A nanobody against a helical face of a hybrid histidine kinase

The surface that the binder covers is built from helices, with a hydrophobic patch beside a stretch of small glycine and serine residues and charged side chains around the edge. It belongs to a multi-sensor hybrid histidine kinase from Pseudomonadota, possibly a single domain of that protein. All structures and changes in binding described here are computed, not measured in the laboratory.

Target sequence: MSDADLNLLPLIDDEVIVELRDVMEDGFAELINIFLQDLPVQIEQLQGAIAQGNADDLYRVAHKLKSGCGSIGAPRLTELVRRLEQAGRQKTLEGAVELLRQAETVAGETVAGLQAQLN

Starting nanobody sequence: QVQLVESGGGLAKPGGSLRLSCVATGTSILFFLLGWYRQAPGKDRELVAEIILNGGTEYADSVKGRFTISRDDAKNAVYLQMSDLKSEDTAVYYCNIERLWEGAVDVDEDEYWGQGTRVTVSS

Computed backbone of the complex, before any changes:
């Protein structure tokens, strides 16, 4: 995995946030809070799929989370989840535990960045 | 109740074009991953294209450069512009929406499918 390229991606894509505020108007804060509430549940599902050796579930859960992270403007987390998706697709789970650990770290940073958008 | 209504399928010649449309009623598409899938006779259903709220897209390798997915949020619709059609594109095409976030919309299911629209490419 190219971890140097990961750090070039921002935690939060400001252009996506501006667009999201415009589209959502009054609903912006509620959407961010829904994402923040949903994120730990989806990460737990990734962990479960990896622990069970279930590559198909890893792919399915990672694909959905990748799409949600992309929609909310979190490109660094999106890329890590994309790598988990690819691990599931290729049925190559040996590196997935480390990818998940990195995703959990970046998810924490992403949560903080998104919470700052609610002010 | 959520419904997806597809249209735009039909007969085309190789090299031709078709535009598929899918209009959603009963929910806003804003909170969904939007996609087109296809199923050829005797084959599994496969992803063709997906689009998310910020306009990010993914395409199957077999259609990349020839097909374009787009969305019109004001019309609650998703489209598939198919160009340079080939005989291997013959399939039933299905519109799909999948809920991105639990609680974002008040719907009964995690995903919904259209009825399918048939595309036939033959000389």
């Amino acid at each position: 995995m190219s971890d140097a390229d990961l750090n070039l991606l921002p935690l939060i894509d400001d252009e996506v946030i501006v667009e999201l505020r415009d589209v959502m108007e009054d609903g912006f804060a509620e959407l961010i809070n829904i994402f923040l509430q949903d994120l730990p549940v989806q990460i737990e599902q990734l962990q479960g799929a990896i622990a069970q050796g279930n590559a198909d579930d890893l792919y399915r859960v990672a694909h959905k989370l990748k799409s949600g992270c992309g929609s909310i403007g979190a490109p660094r987390l999106t890329e890590l989840v994309r790598r988990l998706e690819q691990a599931g697709r290729q049925k190559t789970l040996e590196g997935a535990v480390e990818l998940l650990r990195q995703a959990e770290t970046v998810a924490g940073e992403t949560v903080a960045g998104l919470q700052a958008q609610l002010n | 109740q959520v419904q997806l209504v597809e249209s735009g399928g039909g007969l085309a010649k190789p090299g031709g074009s078709l535009r598929l449309s899918c209009v959603a009623t009963g929910t806003s598409i804003l909170f969904f991953l939007l996609g087109w899938y296809r199923q050829a006779p005797g084959k599994d259903r496969e992803l063709v294209a997906e689009i998310i709220l910020n306009g990010g897209t993914e395409y199957a390798d077999s259609v990349k450069g020839r097909f374009t997915i787009s969305r019109d949020d004001a019309k609650n619709a998703v489209y598939l512009q198919m160009s340079d059609l080939k005989s291997e594109d013959t399939a039933v095409y299905y519109c799909n929406i999948e809920r991105l976030w639990e609680g974002a919309v008040d719907v009964d299911e995690d995903e919904y499918w259209g009825q399918g629209t048939r595309v036939t490419v033959s000389s």

Residues are numbered sequentially along each chain, without an antibody numbering scheme. Initially, the binder's CDR1 lies against target Val23, Met24, Leu31 and Ser67. CDR2 spans target Val16, Gly70 and Ser71 and makes polar contacts with His63 and Lys66, while CDR3 reaches Leu31, Ile34, Phe35 and Lys64. Each candidate carries mutations in the binder and is compared with the parent, the best design so far.

The first candidate changes Phe31 to Met and Asn54 to Thr, and its complex is predicted to be about as tight as the parent's. In CDR1, methionine covers target Met24 and Leu31 as phenylalanine does. In CDR2, Thr54 adds target Leu20 to the contact with Val16 and moves its hydrogen bond from the backbone of Gly70 to that of Ser71. The parent is unchanged.

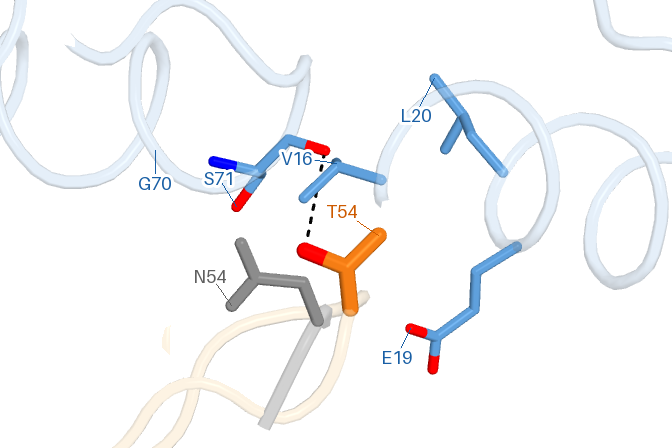
Asn54 to Thr near target Val16, Leu20, Gly70 and Ser71, with the old side chain gray, the new one orange and target residues blue. Throughout, dashed lines are the polar contacts of just the one model drawn; only those that persist from model to model count as bonds in the text.

Should Ile52 to Thr, Arg99 to Asp and Glu102 to Pro be adopted, the target is expected to be held far more weakly. Ile52 in CDR2 rests on target Ser67, Gly70 and Ser71, whereas the smaller threonine only grazes the serines. In CDR3, Asp99 retains a backbone hydrogen bond to target Lys64, and position 102 remains peripheral. Lost packing may contribute, but the mutations cannot be separated.

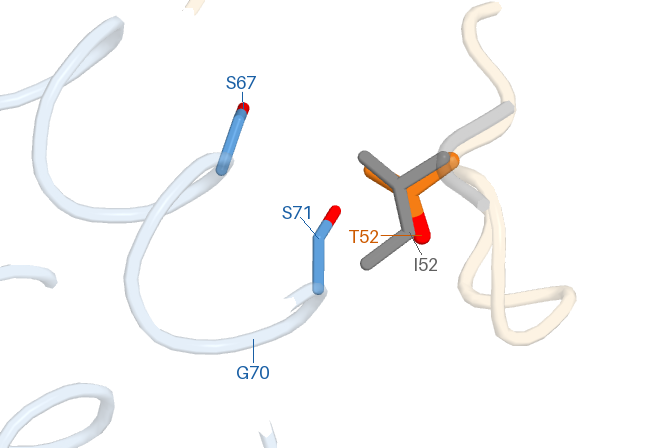
Ile52 to Thr beside target Ser67, Gly70 and Ser71.

According to the structural model, Phe31 to His with Asn54 to Thr increases binding. Histidine only brushes target Met24 and Leu31, but binder Leu30 shifts onto Met24, and Leu53 settles against Val23 and Met24. Thr54 packs against target Val16, Glu19 and Leu20 and hydrogen-bonds to the backbones of Gly70 and Ser71, a mixed site that plausibly suits its methyl and hydroxyl groups. Only position 31 distinguishes this from the first candidate, so histidine matters here, perhaps by letting its neighbors settle. This design becomes the parent.

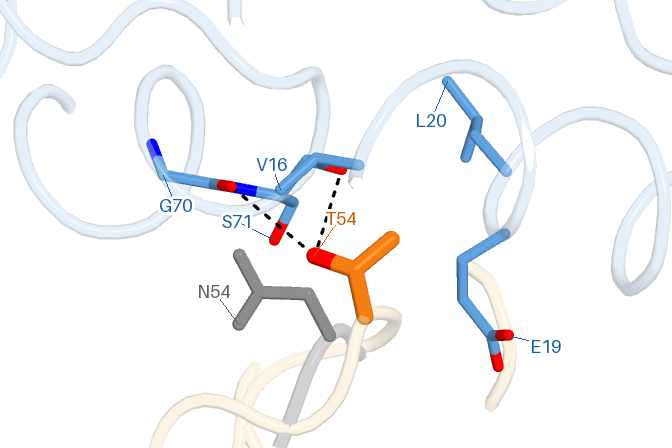
Asn54 to Thr among target Val16, Glu19, Leu20, Gly70 and Ser71.

If Arg99 to Asp and Asp108 to Glu are made, the binder is predicted to bind worse. Position 99 loses its backbone hydrogen bond to target Lys64, and binder Trp101 leaves Asp38, although Leu100 gains contact with Lys64. Position 108 in CDR3 has no stable contact in either form, which suggests a subtle change in how the loop sits.

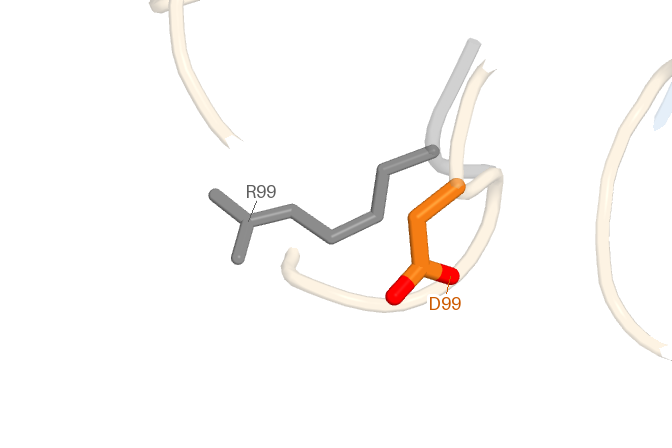
Arg99 to Asp, with no target residue near enough to be drawn.

The variant with Glu50 to Arg and Leu100 to Met is set aside, with weaker computed binding. Arginine removes the CDR2 hydrogen bond from position 50 to target His63, and the salt bridge from binder Glu58 to Lys66 also disappears. Met100 extends from target Ser67 to Ser71. A positive charge may be unwelcome near these basic target residues, though it is not tested alone.

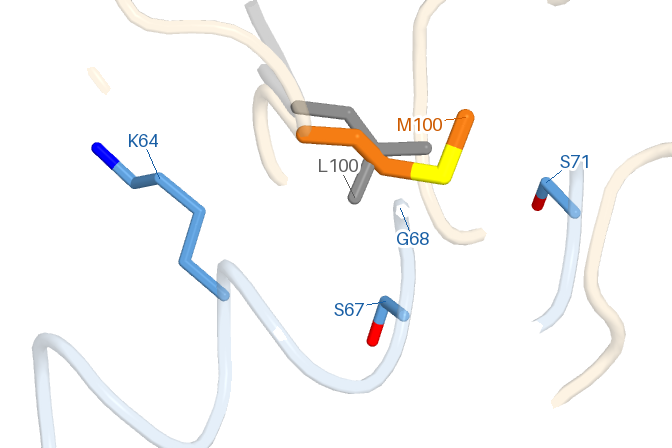
Leu100 to Met near target Lys64, Ser67, Gly68 and Ser71.

Applied to the parent, Leu30 to Lys, His31 to Met and Glu102 to Pro disfavor binding in the model. Lys30 largely releases target Met24, while Met31 moves toward Leu31 and Ile34. Proline gives up the glutamate's salt bridge with target Lys64 and its backbone hydrogen bond to Asp38. Binder Glu98 takes over the salt bridge, but Thr54 loses its hydrogen bonds, so the cost may lie partly in CDR2.

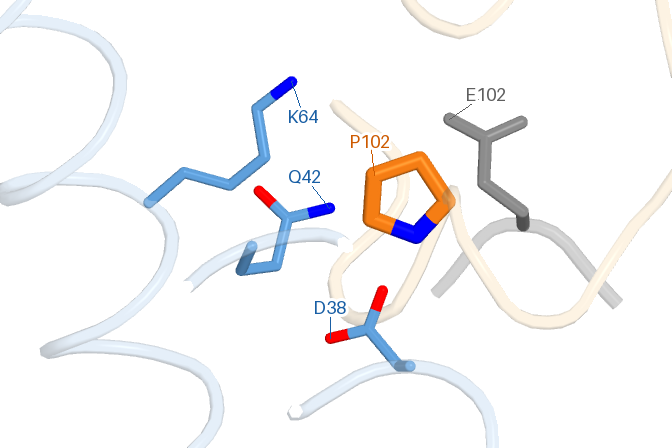
Glu102 to Pro near target Asp38, Gln42 and Lys64.

With Thr54 to Asn, Glu102 to Pro and Ala104 to Met, the modelled complex is less tight than the parent's. Asparagine keeps target Val16 and Gly70 but gives up Glu19, Leu20 and Ser71, and binder Leu53 leaves Val23 and Met24. Pro102 rests on target Asp38 without the former polar bonds. Met104 in CDR3 spreads from target Ile34 to Glu30 and Leu31, apparently without compensating.

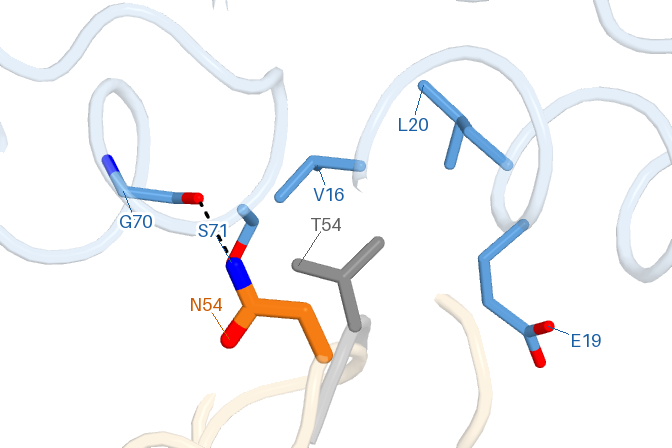
Thr54 to Asn near target Val16, Glu19, Leu20, Gly70 and Ser71.

Should Leu30 to Glu, Ile52 to Met and Arg99 to Gly be adopted, the predicted hold on the target is far weaker. In the parent these positions meet target Met24, Ser67 with Gly70, and Lys64, respectively. The variant cannot be placed reliably, so its contacts offer no explanation.

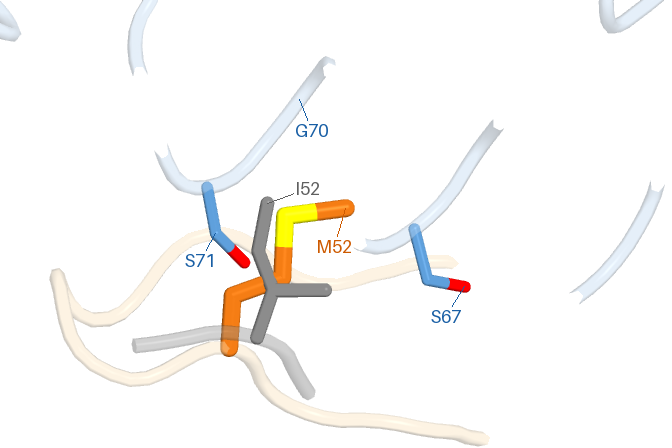
Ile52 to Met beside target Ser67, Gly70 and Ser71.

According to the model, Leu100 to Gln with Trp101 to Asn greatly decreases binding. Tryptophan lies across target Leu31, Ile34, Phe35, Asp38 and Gly68, whereas asparagine reaches only Ile34. Gln100 trades packing on target Ser67 for a hydrogen bond to Ser71. Small polar groups probably cannot replace a broad ring over this largely hydrophobic patch.

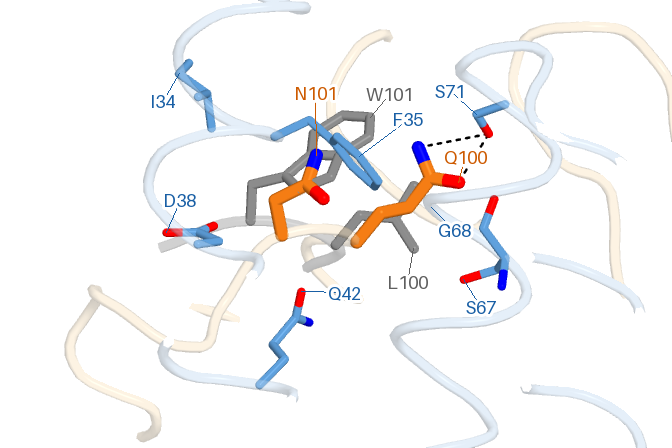
Trp101 to Asn and Leu100 to Gln near target Ile34, Phe35, Asp38, Ser67 and Ser71.

If Ile52 to Asn, Thr54 to His and Trp101 to Lys are made, the binder is expected to bind far worse. No dependable arrangement of the complex emerges. Placing a charge where tryptophan covers target Leu31 and Phe35 is a plausible cause, but the CDR2 contacts around Gly70 are altered at the same time.

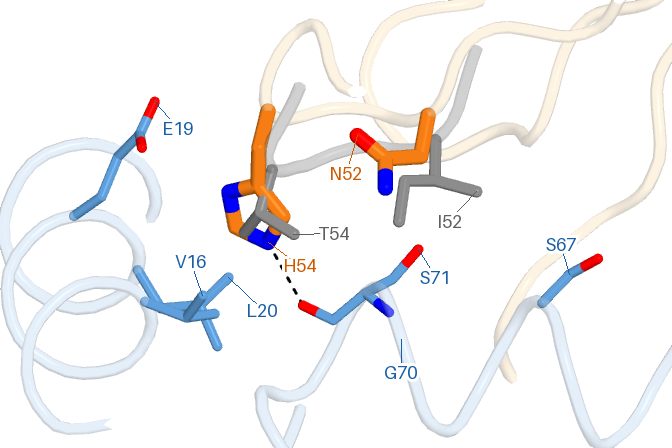
Thr54 to His and Ile52 to Asn near target Val16, Leu20, Ser67, Gly70 and Ser71.

The variant with Thr54 to Ser, Arg99 to Pro and Trp101 to Tyr is dropped, with much weaker predicted binding. Tyrosine preserves the tryptophan's contacts and adds a hydrogen bond to the backbone of target Gly68, and Pro99 keeps the backbone bond to Lys64. Serine, lacking threonine's methyl, loses target Glu19, Leu20 and its hydrogen bonds. That is the clearest loss, although a smaller ring or a stiffer loop could also matter.

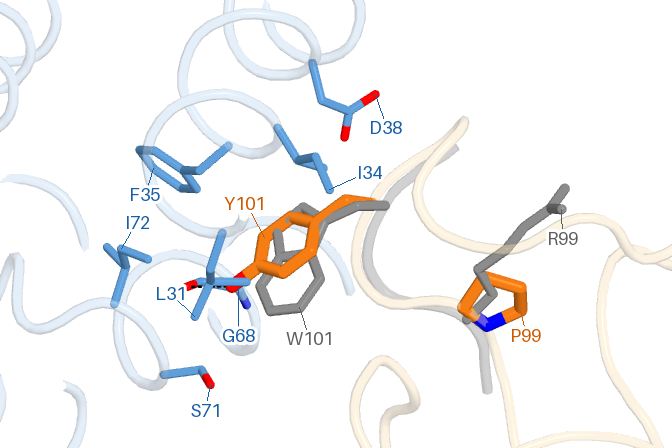
Trp101 to Tyr and Arg99 to Pro near target Leu31, Phe35, Asp38, Gly68 and Ile72.

Applied to the parent, His31 to Met, Arg99 to Asp and Glu102 to Pro favor binding in the model. Met31 packs against target Met24, and Pro102 against Asp38. The polar bonds from positions 99 and 102 vanish, but binder Leu100 gains Lys64 and Trp101 exchanges Ile34 for Ile72. Each mutation has appeared in a candidate that failed to improve, so the benefit seems to depend on the combination, perhaps through a reseated CDR3. All three pass into the new parent.

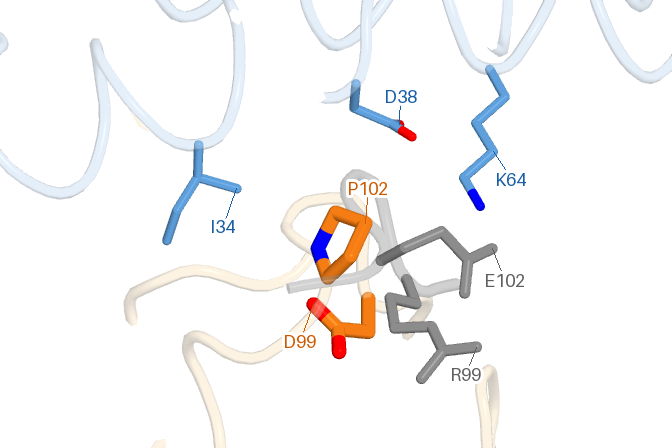
Glu102 to Pro and Arg99 to Asp near target Ile34, Asp38 and Lys64.

With Thr54 to Asn and Ala104 to Met, the computed complex is far less tight than the parent's. Asparagine hydrogen-bonds to the backbone of target Gly70 but no longer packs against Val16, Glu19 or Leu20, and binder Leu53 again leaves Val23 and Met24. Met104 reaches target Met24, Glu30, Leu31 and Ile34. Its bulk may lever CDR2 away, or asparagine may simply fit less well; the two cannot be told apart.

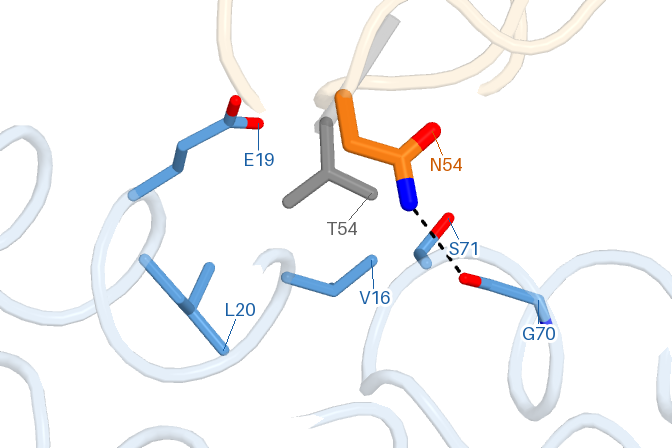
Thr54 to Asn beside target Val16, Glu19, Leu20, Gly70 and Ser71.

Should Leu30 to Lys, Ile52 to Thr and Asp108 to Glu be adopted, the target is predicted to be held more tightly. Lysine retains packing against target Val23 and adds a hydrogen bond to its backbone, as suits a long chain with a polar tip. Thr52 keeps only target Ser71, which binder Leu53 now also contacts, and Glu108 makes no lasting contact. All three occurred in weaker candidates, so context again appears decisive. This design becomes the parent.

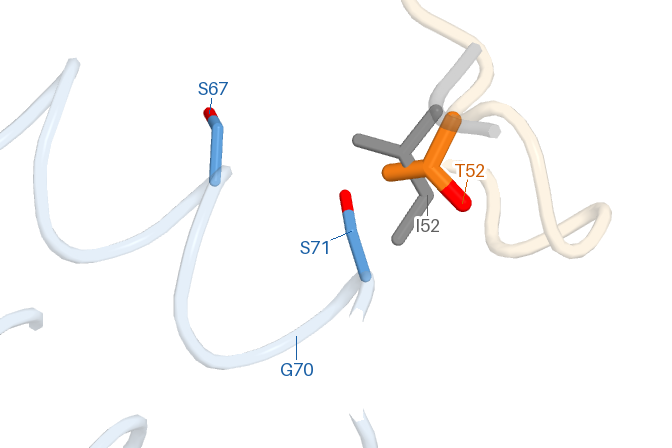
Ile52 to Thr near target Ser67, Gly70 and Ser71.

According to the model, Asp99 to Glu with Leu100 to Phe sharply decreases binding. Position 99 remains at the fringe of target Lys64, but phenylalanine abandons leucine's place on Lys64 and Ser67 for Gly68 and Ser71. Binder Trp101 and Thr54 both lose their interactions with Ser71, suggesting that the ring crowds them.

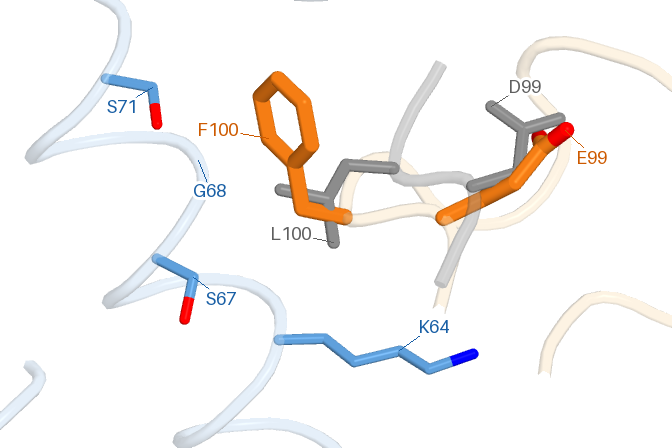
Leu100 to Phe and Asp99 to Glu near target Lys64, Ser67, Gly68 and Ser71.

If Leu33 to Phe and Glu50 to Thr are made, the binder is expected to bind far worse. The modelled placement is too uncertain to interpret. A ring may be too large where Leu33 of CDR1 meets target Ser67, and threonine may be too short to reach His63.

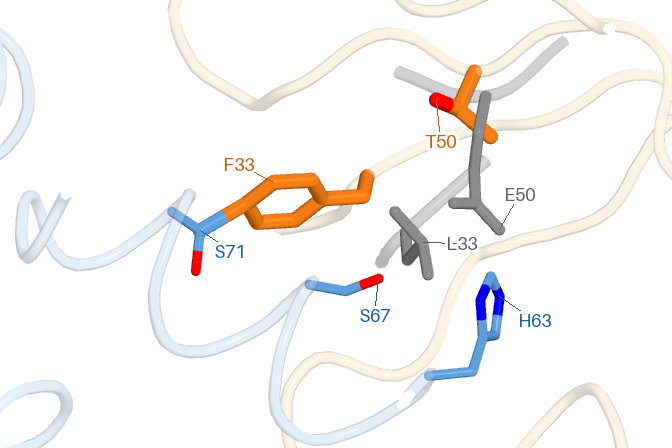
Leu33 to Phe and Glu50 to Thr near target His63, Ser67 and Ser71.

The best design overall carries Lys30, Met31, Thr52, Thr54, Asp99, Pro102 and Glu108. Its interface is modelled with confidence, and its predicted binding is far better than that of the starting nanobody.

Final sequence: QVQLVESGGGLAKPGGSLRLSCVATGTSIKMFLLGWYRQAPGKDRELVAEITLTGGTEYADSVKGRFTISRDDAKNAVYLQMSDLKSEDTAVYYCNIEDLWPGAVDVEEDEYWGQGTRVTVSS

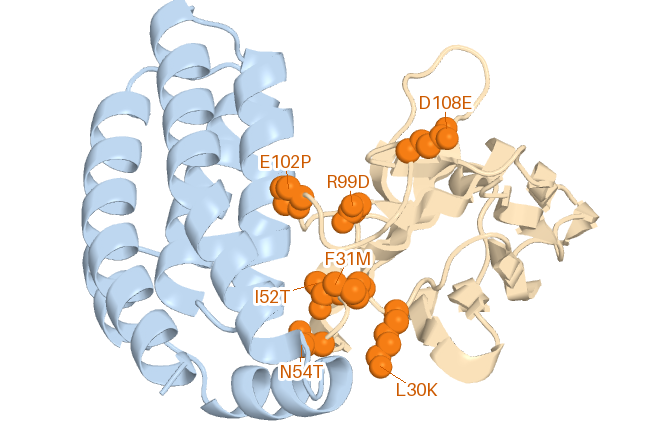
The whole final complex, with the target pale blue, the binder pale orange and side chains that differ from the start as orange spheres.

The predictions favor a large aromatic side chain, tryptophan, at binder position 101, over target Leu31, Phe35, Gly68 and Ile72. They favor leucines at 33 and 100 against target Ser67, and threonine at 54, which joins packing on Val16 and Leu20 to a hydrogen bond with the Ser71 backbone. Binder Leu53 and Met31 cover target Met24, while glutamates at 50 and 58 complement His63 and Lys66. Lys30, Thr52, Asp99 and Pro102 are favored only in the right combination. Although no mutation is tested alone against its parent, the predictions argue against small or charged residues at 101, aromatic bulk beside target Ser67, losing Glu50 or Thr54, and methionine at 104, even though it touches more of the target.